# A minibinder for a bacterial Rrf2 family transcriptional regulator

Target sequence: MISRKTEYALKALTYLAKCHGRGPVLISDLATAENIPKKFLETILLALRKGNILKSRIGKGGGYQLAFSPGEITIGMVVRVLEGDFSPVQCLGKNGPGYLDECCDLESCGIKFVMLDVKSAISSVMDKTTLSDMIRRSQAAQLHRANTIDYSI

Starting binder, 64 residues: PSNFSEEQKQIFGRYNWARILGDDEDVEDAARELGMSEDELDRMAAENEDARDIFDRYLDRLMQ

Modelled complex:
Amino acid sequence: MISRKTEYALKALTYLAKCHGRGPVLISDLATAENIPKKFLETILLALRKGNILKSRIGKGGGYQLAFSPGEITIGMVVRVLEGDFSPVQCLGKNGPGYLDECCDLESCGIKFVMLDVKSAISSVMDKTTLSDMIRRSQAAQLHRANTIDYSI
Amino acid sequence: PSNFSEEQKQIFGRYNWARILGDDEDVEDAARELGMSEDELDRMAAENEDARDIFDRYLDRLMQ
């Protein structure tokens, strides 16, 4: 399940992707622009830097920016940095229950195989979706809404 | 900055973090504690490879 931390991270990364190529962004400016609690944003951006999704520039004119172009950063990369290996059920994740009692020993081979397929489908979507893809989808939706509103009036 | 004491490295890290935050008061305070001008510190940040490593270590400690 995607946490609030990851939701805010994707909002922040979308903003940084839109600013890509225009220099680093101050944390205070990003927090204001996306209405993210500043201290929570600080924690998120530190984790993304440690995970090499962001880089910081120091000194005057410093701030945060994407470490790669928006077309090179997938949702899967972001989720793995912030949440670890994602799983639709606990028994398939890194922090899943012990293997002795719940998945293998409980004769749940059919459930396990189905949930592995679900995990693969989720990973496939996330690993194919870039920040550029997300921005493009959002812009297309906004254009359709604006055109619909214009005709409805 | 490779010749900074460990205390000076921490203050330099805090200086550059304040720059990234956009917190002008903390920028001024850190510069005063170092006894150096902001122009000198910004030049160090821009021109010295060691400055990056000092800052990265500061950020790593901040996450603990």

The site spans the regulator's helices (I27, S28, K38, E42, L46, R49), strands (S56, R57, G63, Y64) and loops (L26, I58, G59, K60). Nothing here is measured: all structures and binding effects are computational predictions. Each step makes substitutions in the parent, the best binder so far.

## Binder helices 1 and 4

Problem 1. How do R19Q and D56W alter the way the binder recognises the target?

Solution. Predicted recognition worsens sharply, and no reliable pose emerges. In the parent, R19 rests against target G59 and K60, and D56 forms a salt bridge with target R49. Tryptophan cannot supply that charge, though either substitution could be responsible.

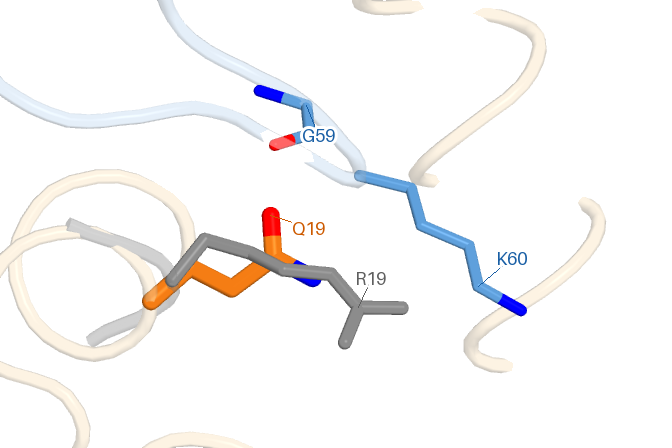
R19Q beside target G59 and K60, with the old side chain gray, the new one orange and target residues blue. Each close-up shows one of several predicted models, with close polar atoms joined by dashes; only those that persist from model to model count as bonds in the text.

Problem 2. Frankly, are L21P and L59Y bad news for binding?

Solution. Yes, predicted binding suffers badly, leaving the pose uncertain. The backbone of binder L21 hydrogen-bonds to target S28, while L59 lies against target L46 and R49. Proline lacks a backbone NH and may distort the end of helix 1.

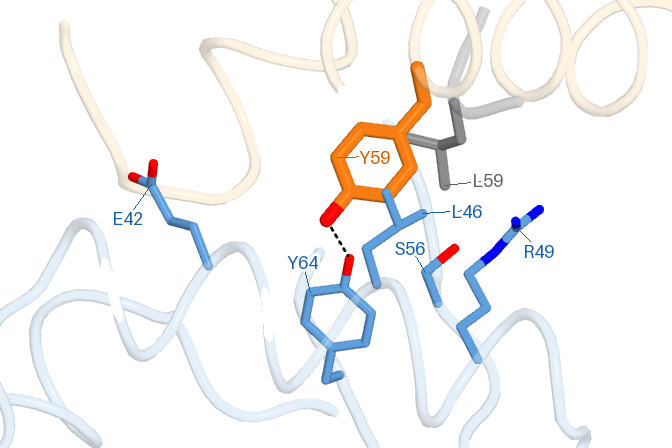
L59Y near target L46 and R49.

Problem 3. True or false: the L21M, G22L variant would outperform the parent.

Solution. False, it is predicted to underperform by far, with no dependable placement. Binder L21 packs against target I27 and E42, and G22 only grazes target L26 and S28. Leucine may restrict a turn that glycine allows.

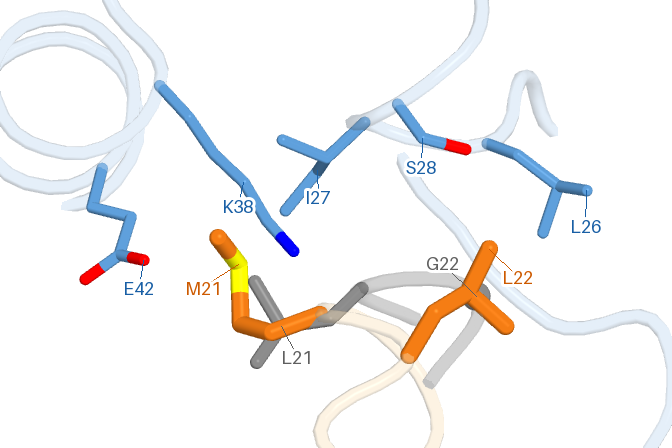
L21M and G22L near target L26, I27, S28 and E42.

## Binder position 20 and its neighbours

Problem 4. Could I20V and F55P give the binder a tighter hold?

Solution. No, the modelled hold is far looser and the pose unresolved. Binder I20 nestles among target I27, G63 and Y64, sharing a backbone hydrogen bond with I27; F55 covers target I58. Valine offers less bulk, and proline probably disrupts helix 4.

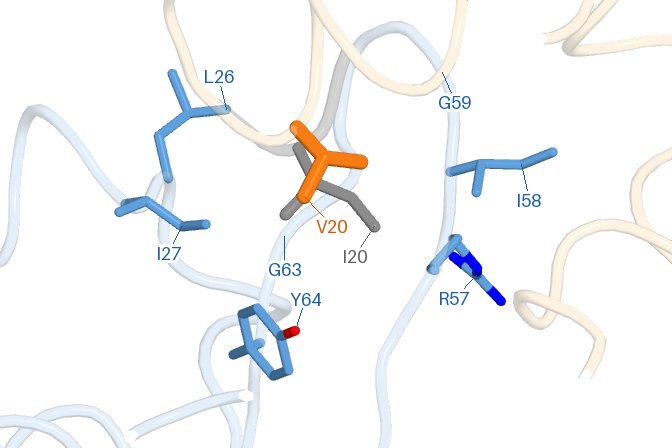
I20V among target I27, G63 and Y64.

Problem 5. How would binding shift with I20V and L59F?

Solution. It would likely weaken greatly, again without a trustworthy pose. Valine may underfill the space by target Y64, or phenylalanine may crowd target L46 and R49. The recurrence casts suspicion on I20V without isolating it.

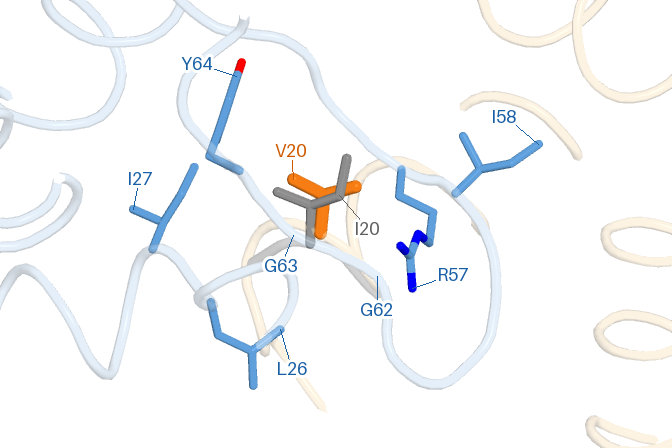
I20V near target I27, I58 and Y64.

Problem 6. Is it correct that the N16R, W17F, M63V variant outperforms the parent?

Solution. Incorrect; it is predicted to fall far short, with no settled pose. Binder N16 hydrogen-bonds to the backbone of target G59, W17 contacts target I27, E42, L46 and Y64, and M63 meets target L46, A47 and K50. With all three changed, the cause is unclear.

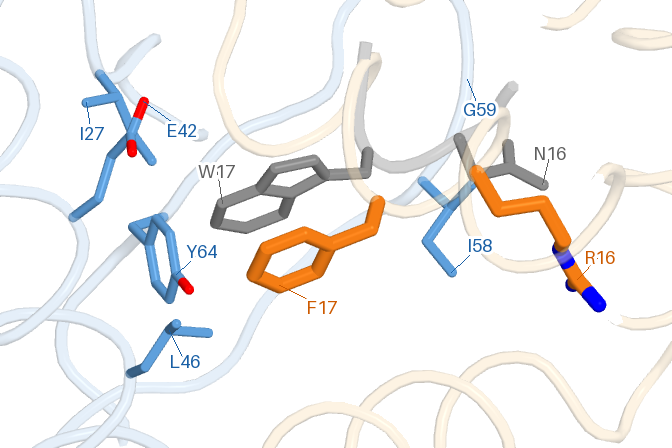
W17F and N16R near target E42, L46, G59 and Y64.

Problem 7. How do I20K, L21K and F55Y alter recognition?

Solution. Computed recognition worsens greatly, and the binder cannot be placed reliably. One plausible cost is burying a charge where binder I20 meets target I27 and Y64, but the other substitutions may contribute.

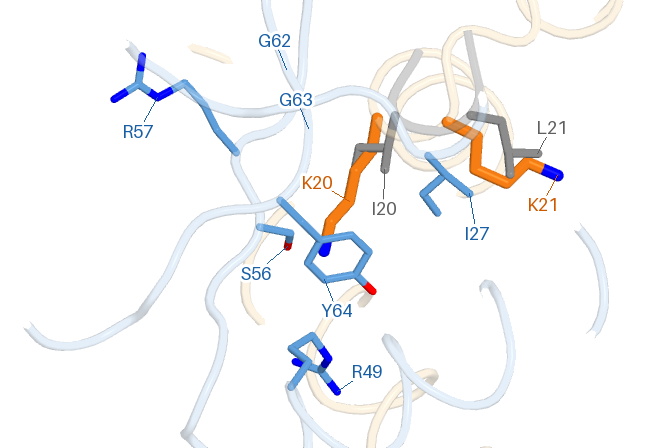
I20K and L21K, overlaid on the parent's pose, near target I27, G63 and Y64.

Problem 8. Are I20M and F55Y bad news for binding?

Solution. No, good news: predicted binding rises, and this becomes the parent. Binder M20 retains isoleucine's contacts and also reaches target S56 and I58, suggesting that a flexible nonpolar chain suits this space. Y55 still covers target I58, while L59 stops packing against target R49. The two substitutions share the credit.

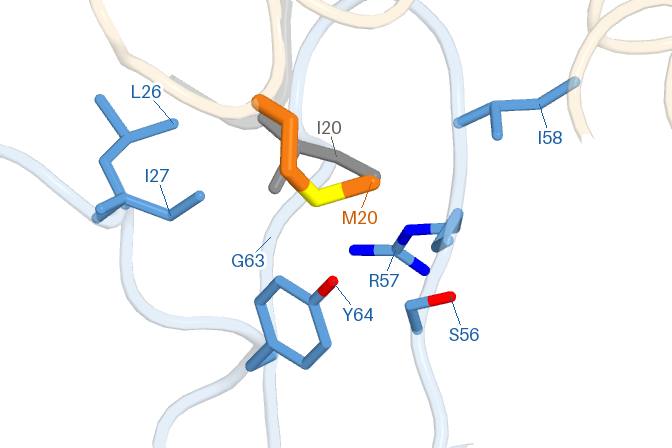
I20M among target I27, S56, I58, G63 and Y64.

## Around the target's I58–K60 loop

Problem 9. True or false: the R19I, A51F, R52K variant would outperform the parent.

Solution. False, it is expected to do much worse. Binder I19 keeps target G59 but loses K60, and F51, like alanine, only brushes target I58. K52 packs against I58 but gives up arginine's hydrogen bonds to target S56. Binder M20 also slips off target S56, I58 and Y64. These losses apparently outweigh the new contacts.

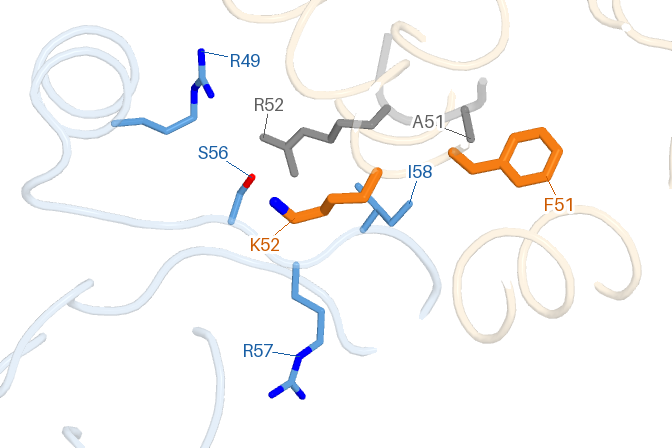
R52K and A51F near target S56 and I58.

Problem 10. Could R19K, A45F and Y55F tighten the hold?

Solution. No, the predicted hold is much looser, with no credible pose. Binder A45, in helix 3, sits against target I58, where a ring may not fit. Lysine also shortens position 19 beside target K60, while F55 merely restores the starting residue.

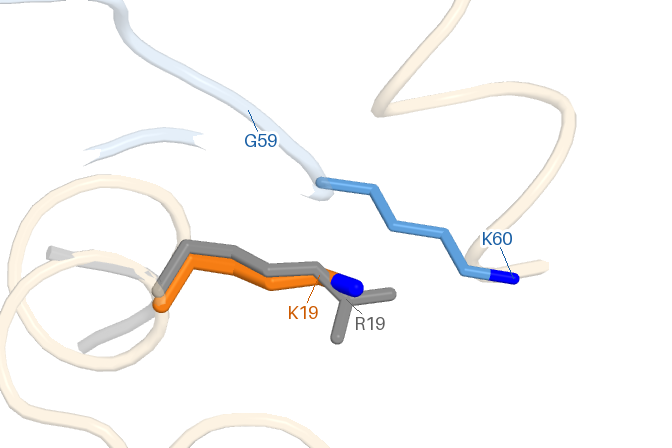
R19K, overlaid on the parent's pose, beside target G59 and K60.

Problem 11. How would binding shift with M20F, D42R and M63I?

Solution. It would probably weaken severely, and the pose is undetermined. Binder D42 packs against target K60 and hydrogen-bonds to its backbone, so arginine could introduce repulsion. A rigid ring at 20 or a branched chain at 63 may also fit poorly.

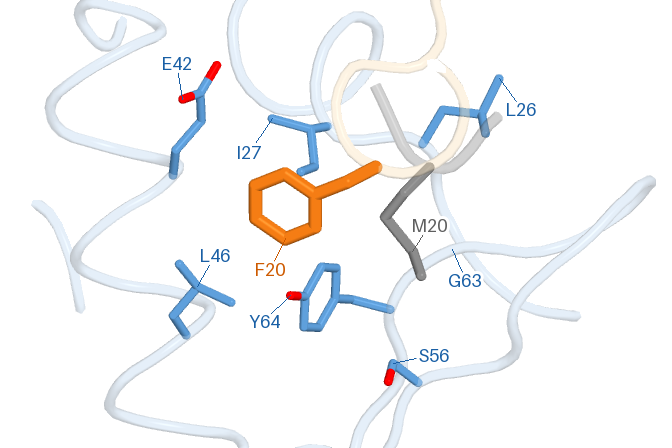
M20F, overlaid on the parent's pose, near target I27, S56 and Y64.

Problem 12. Is it correct that the P1F, D42E, M63D variant outperforms the parent?

Solution. Incorrect; it is predicted to do far worse, with no convincing pose. Binder P1 has no lasting target contact. Glutamate may overreach at target K60, and aspartate puts a charge where M63 meets target T43 and L46.

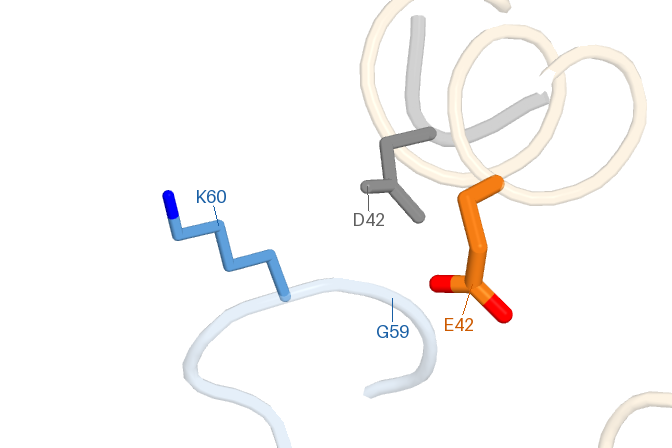
D42E beside target G59 and K60.

Problem 13. How do Y55F and M63L alter recognition?

Solution. Predicted recognition is essentially unchanged, so the parent stays. Binder F55 still covers target I58, suggesting the hydroxyl is dispensable. L63 keeps target L46 but not T43, and M20 stops packing against target I27 and I58, at no evident net cost.

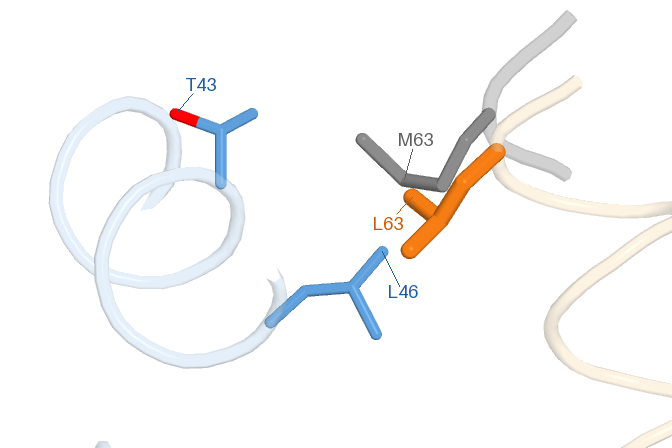
M63L beside target T43 and L46.

Problem 14. Are R52F and Y55D bad news for binding?

Solution. Yes, predicted binding suffers heavily and the pose is unclear. Phenylalanine cannot reproduce binder R52's hydrogen bonds to target S56, and aspartate replaces the ring on nonpolar target I58 with a charge. Either could be costly.

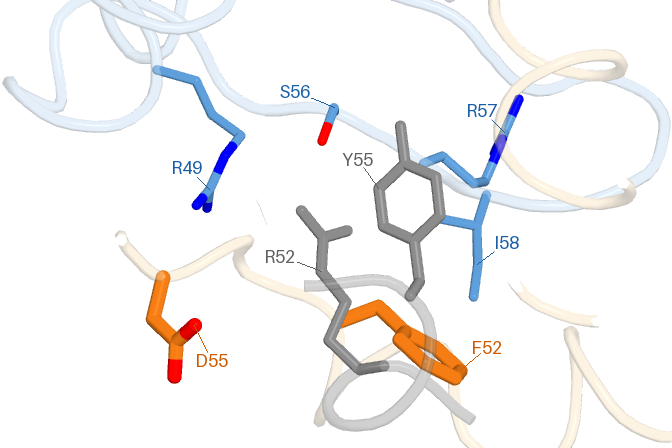
R52F and Y55D, overlaid on the parent's pose, near target S56 and I58.

## The target's strands and helices

Problem 15. True or false: the N16H, M20H variant would outperform the parent.

Solution. False, it is predicted to trail far behind. Binder H20 gains hydrogen bonds to the backbones of target R57 and G63, but H16 loses asparagine's bond to target G59. Binder R19 and D42 also stop packing against target K60. The new bonds seemingly cannot repay a loosened grip on the loop.

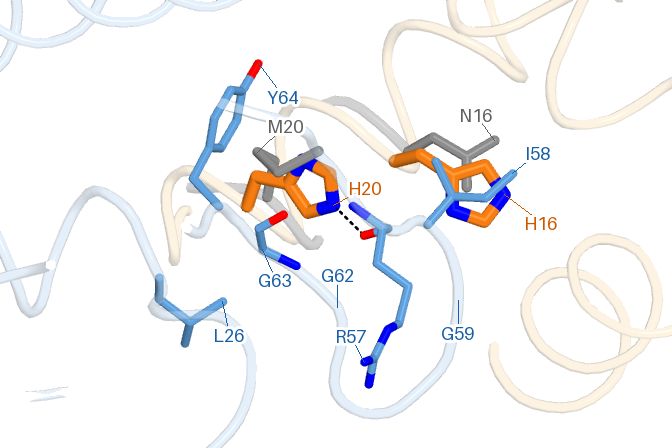
M20H and N16H near target R57, G59 and G63.

Problem 16. Could W17R and L21R tighten the hold?

Solution. Yes, the modelled hold is tighter, and both carry forward. Binder R17 trades tryptophan's packing against target I27 and L46 for a salt bridge with target E42. R21 also pairs with E42 and keeps leucine's contacts, though it lies near positive target K38. Binder D23 and D60 gain salt bridges to target K38 and K50, respectively. Better charge matching probably explains the pair's gain.

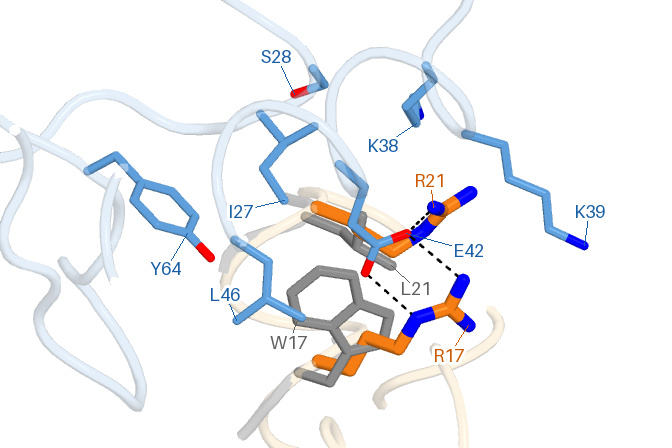
L21R and W17R near target I27, K38 and E42.

Problem 17. How would binding shift with A45L and M63Q?

Solution. It would likely weaken greatly. Binder L45 only skims target I58, which alanine packed against, and Q63 moves from target E42 and L46 to T43. Binder N16 loses target I58 and G59, and R17 loses its salt bridge. Extra bulk at 45 may displace the binder, though it is not tested alone.

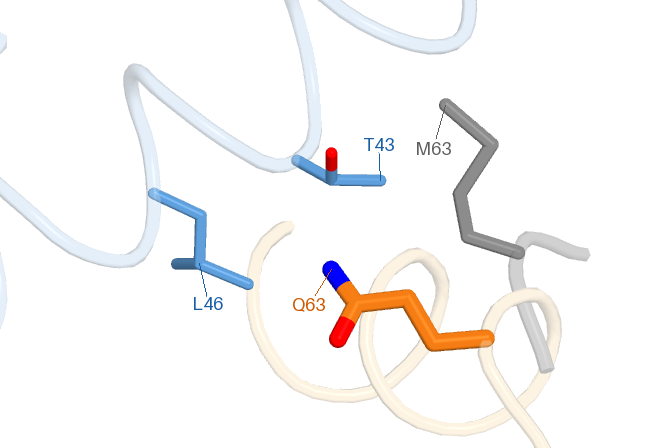
M63Q near target T43 and L46, with the parent overlaid on the variant's pose.

Problem 18. Is it correct that the R52Q, Y55F, M63A variant outperforms the parent?

Solution. Correct; it is predicted to outperform the parent, and all three are kept. Binder Q52 preserves the hydrogen bonds to target S56, adds packing and a backbone bond at target I58, and removes a positive charge near target R49. F55 still covers I58, and F12 joins it. A63 scarcely reaches target L46, and D60 loses its bridge to target K50. Glutamine plausibly helps, but its share is not isolated.

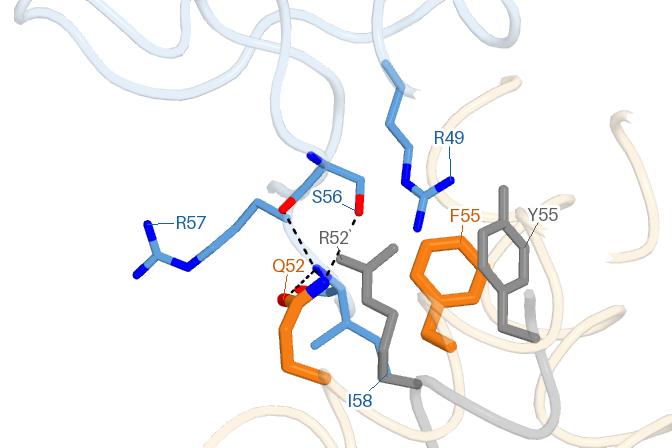
R52Q and Y55F near target R49, S56 and I58.

## What this target wants

The best design comes from step 18 and carries W17R, I20M, L21R, R52Q and M63A. It is predicted to bind far better than the start, with a confidently modelled interface.

Final binder: PSNFSEEQKQIFGRYNRARMRGDDEDVEDAARELGMSEDELDRMAAENEDAQDIFDRYLDRLAQ

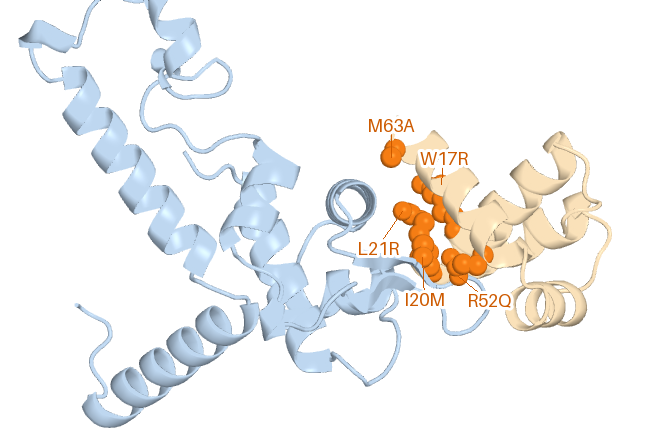
The final complex, with the target pale blue, the binder pale orange and side chains that differ from the start as orange spheres.

The predictions favor flexible, nonpolar methionine at binder position 20, against target I27, G63 and Y64. Around target I58 they favor phenylalanine or tyrosine at 55, small alanine at 45, and glutamine at 52, which also bonds to target S56. Binder N16, R19 and D42 hold target G59 and K60, while L59 and L62 cover target L46.

They also favor matched charges: binder arginines at 17 and 21 for target E42, D23 for target K38, and D56 and D60 for target R49.

They lean against proline in the contact helices, bulk at 45, valine, lysine or rings at 20, and losing the hydrogen bonds to target S56 or G59. Because every step combines substitutions, these preferences remain inferences.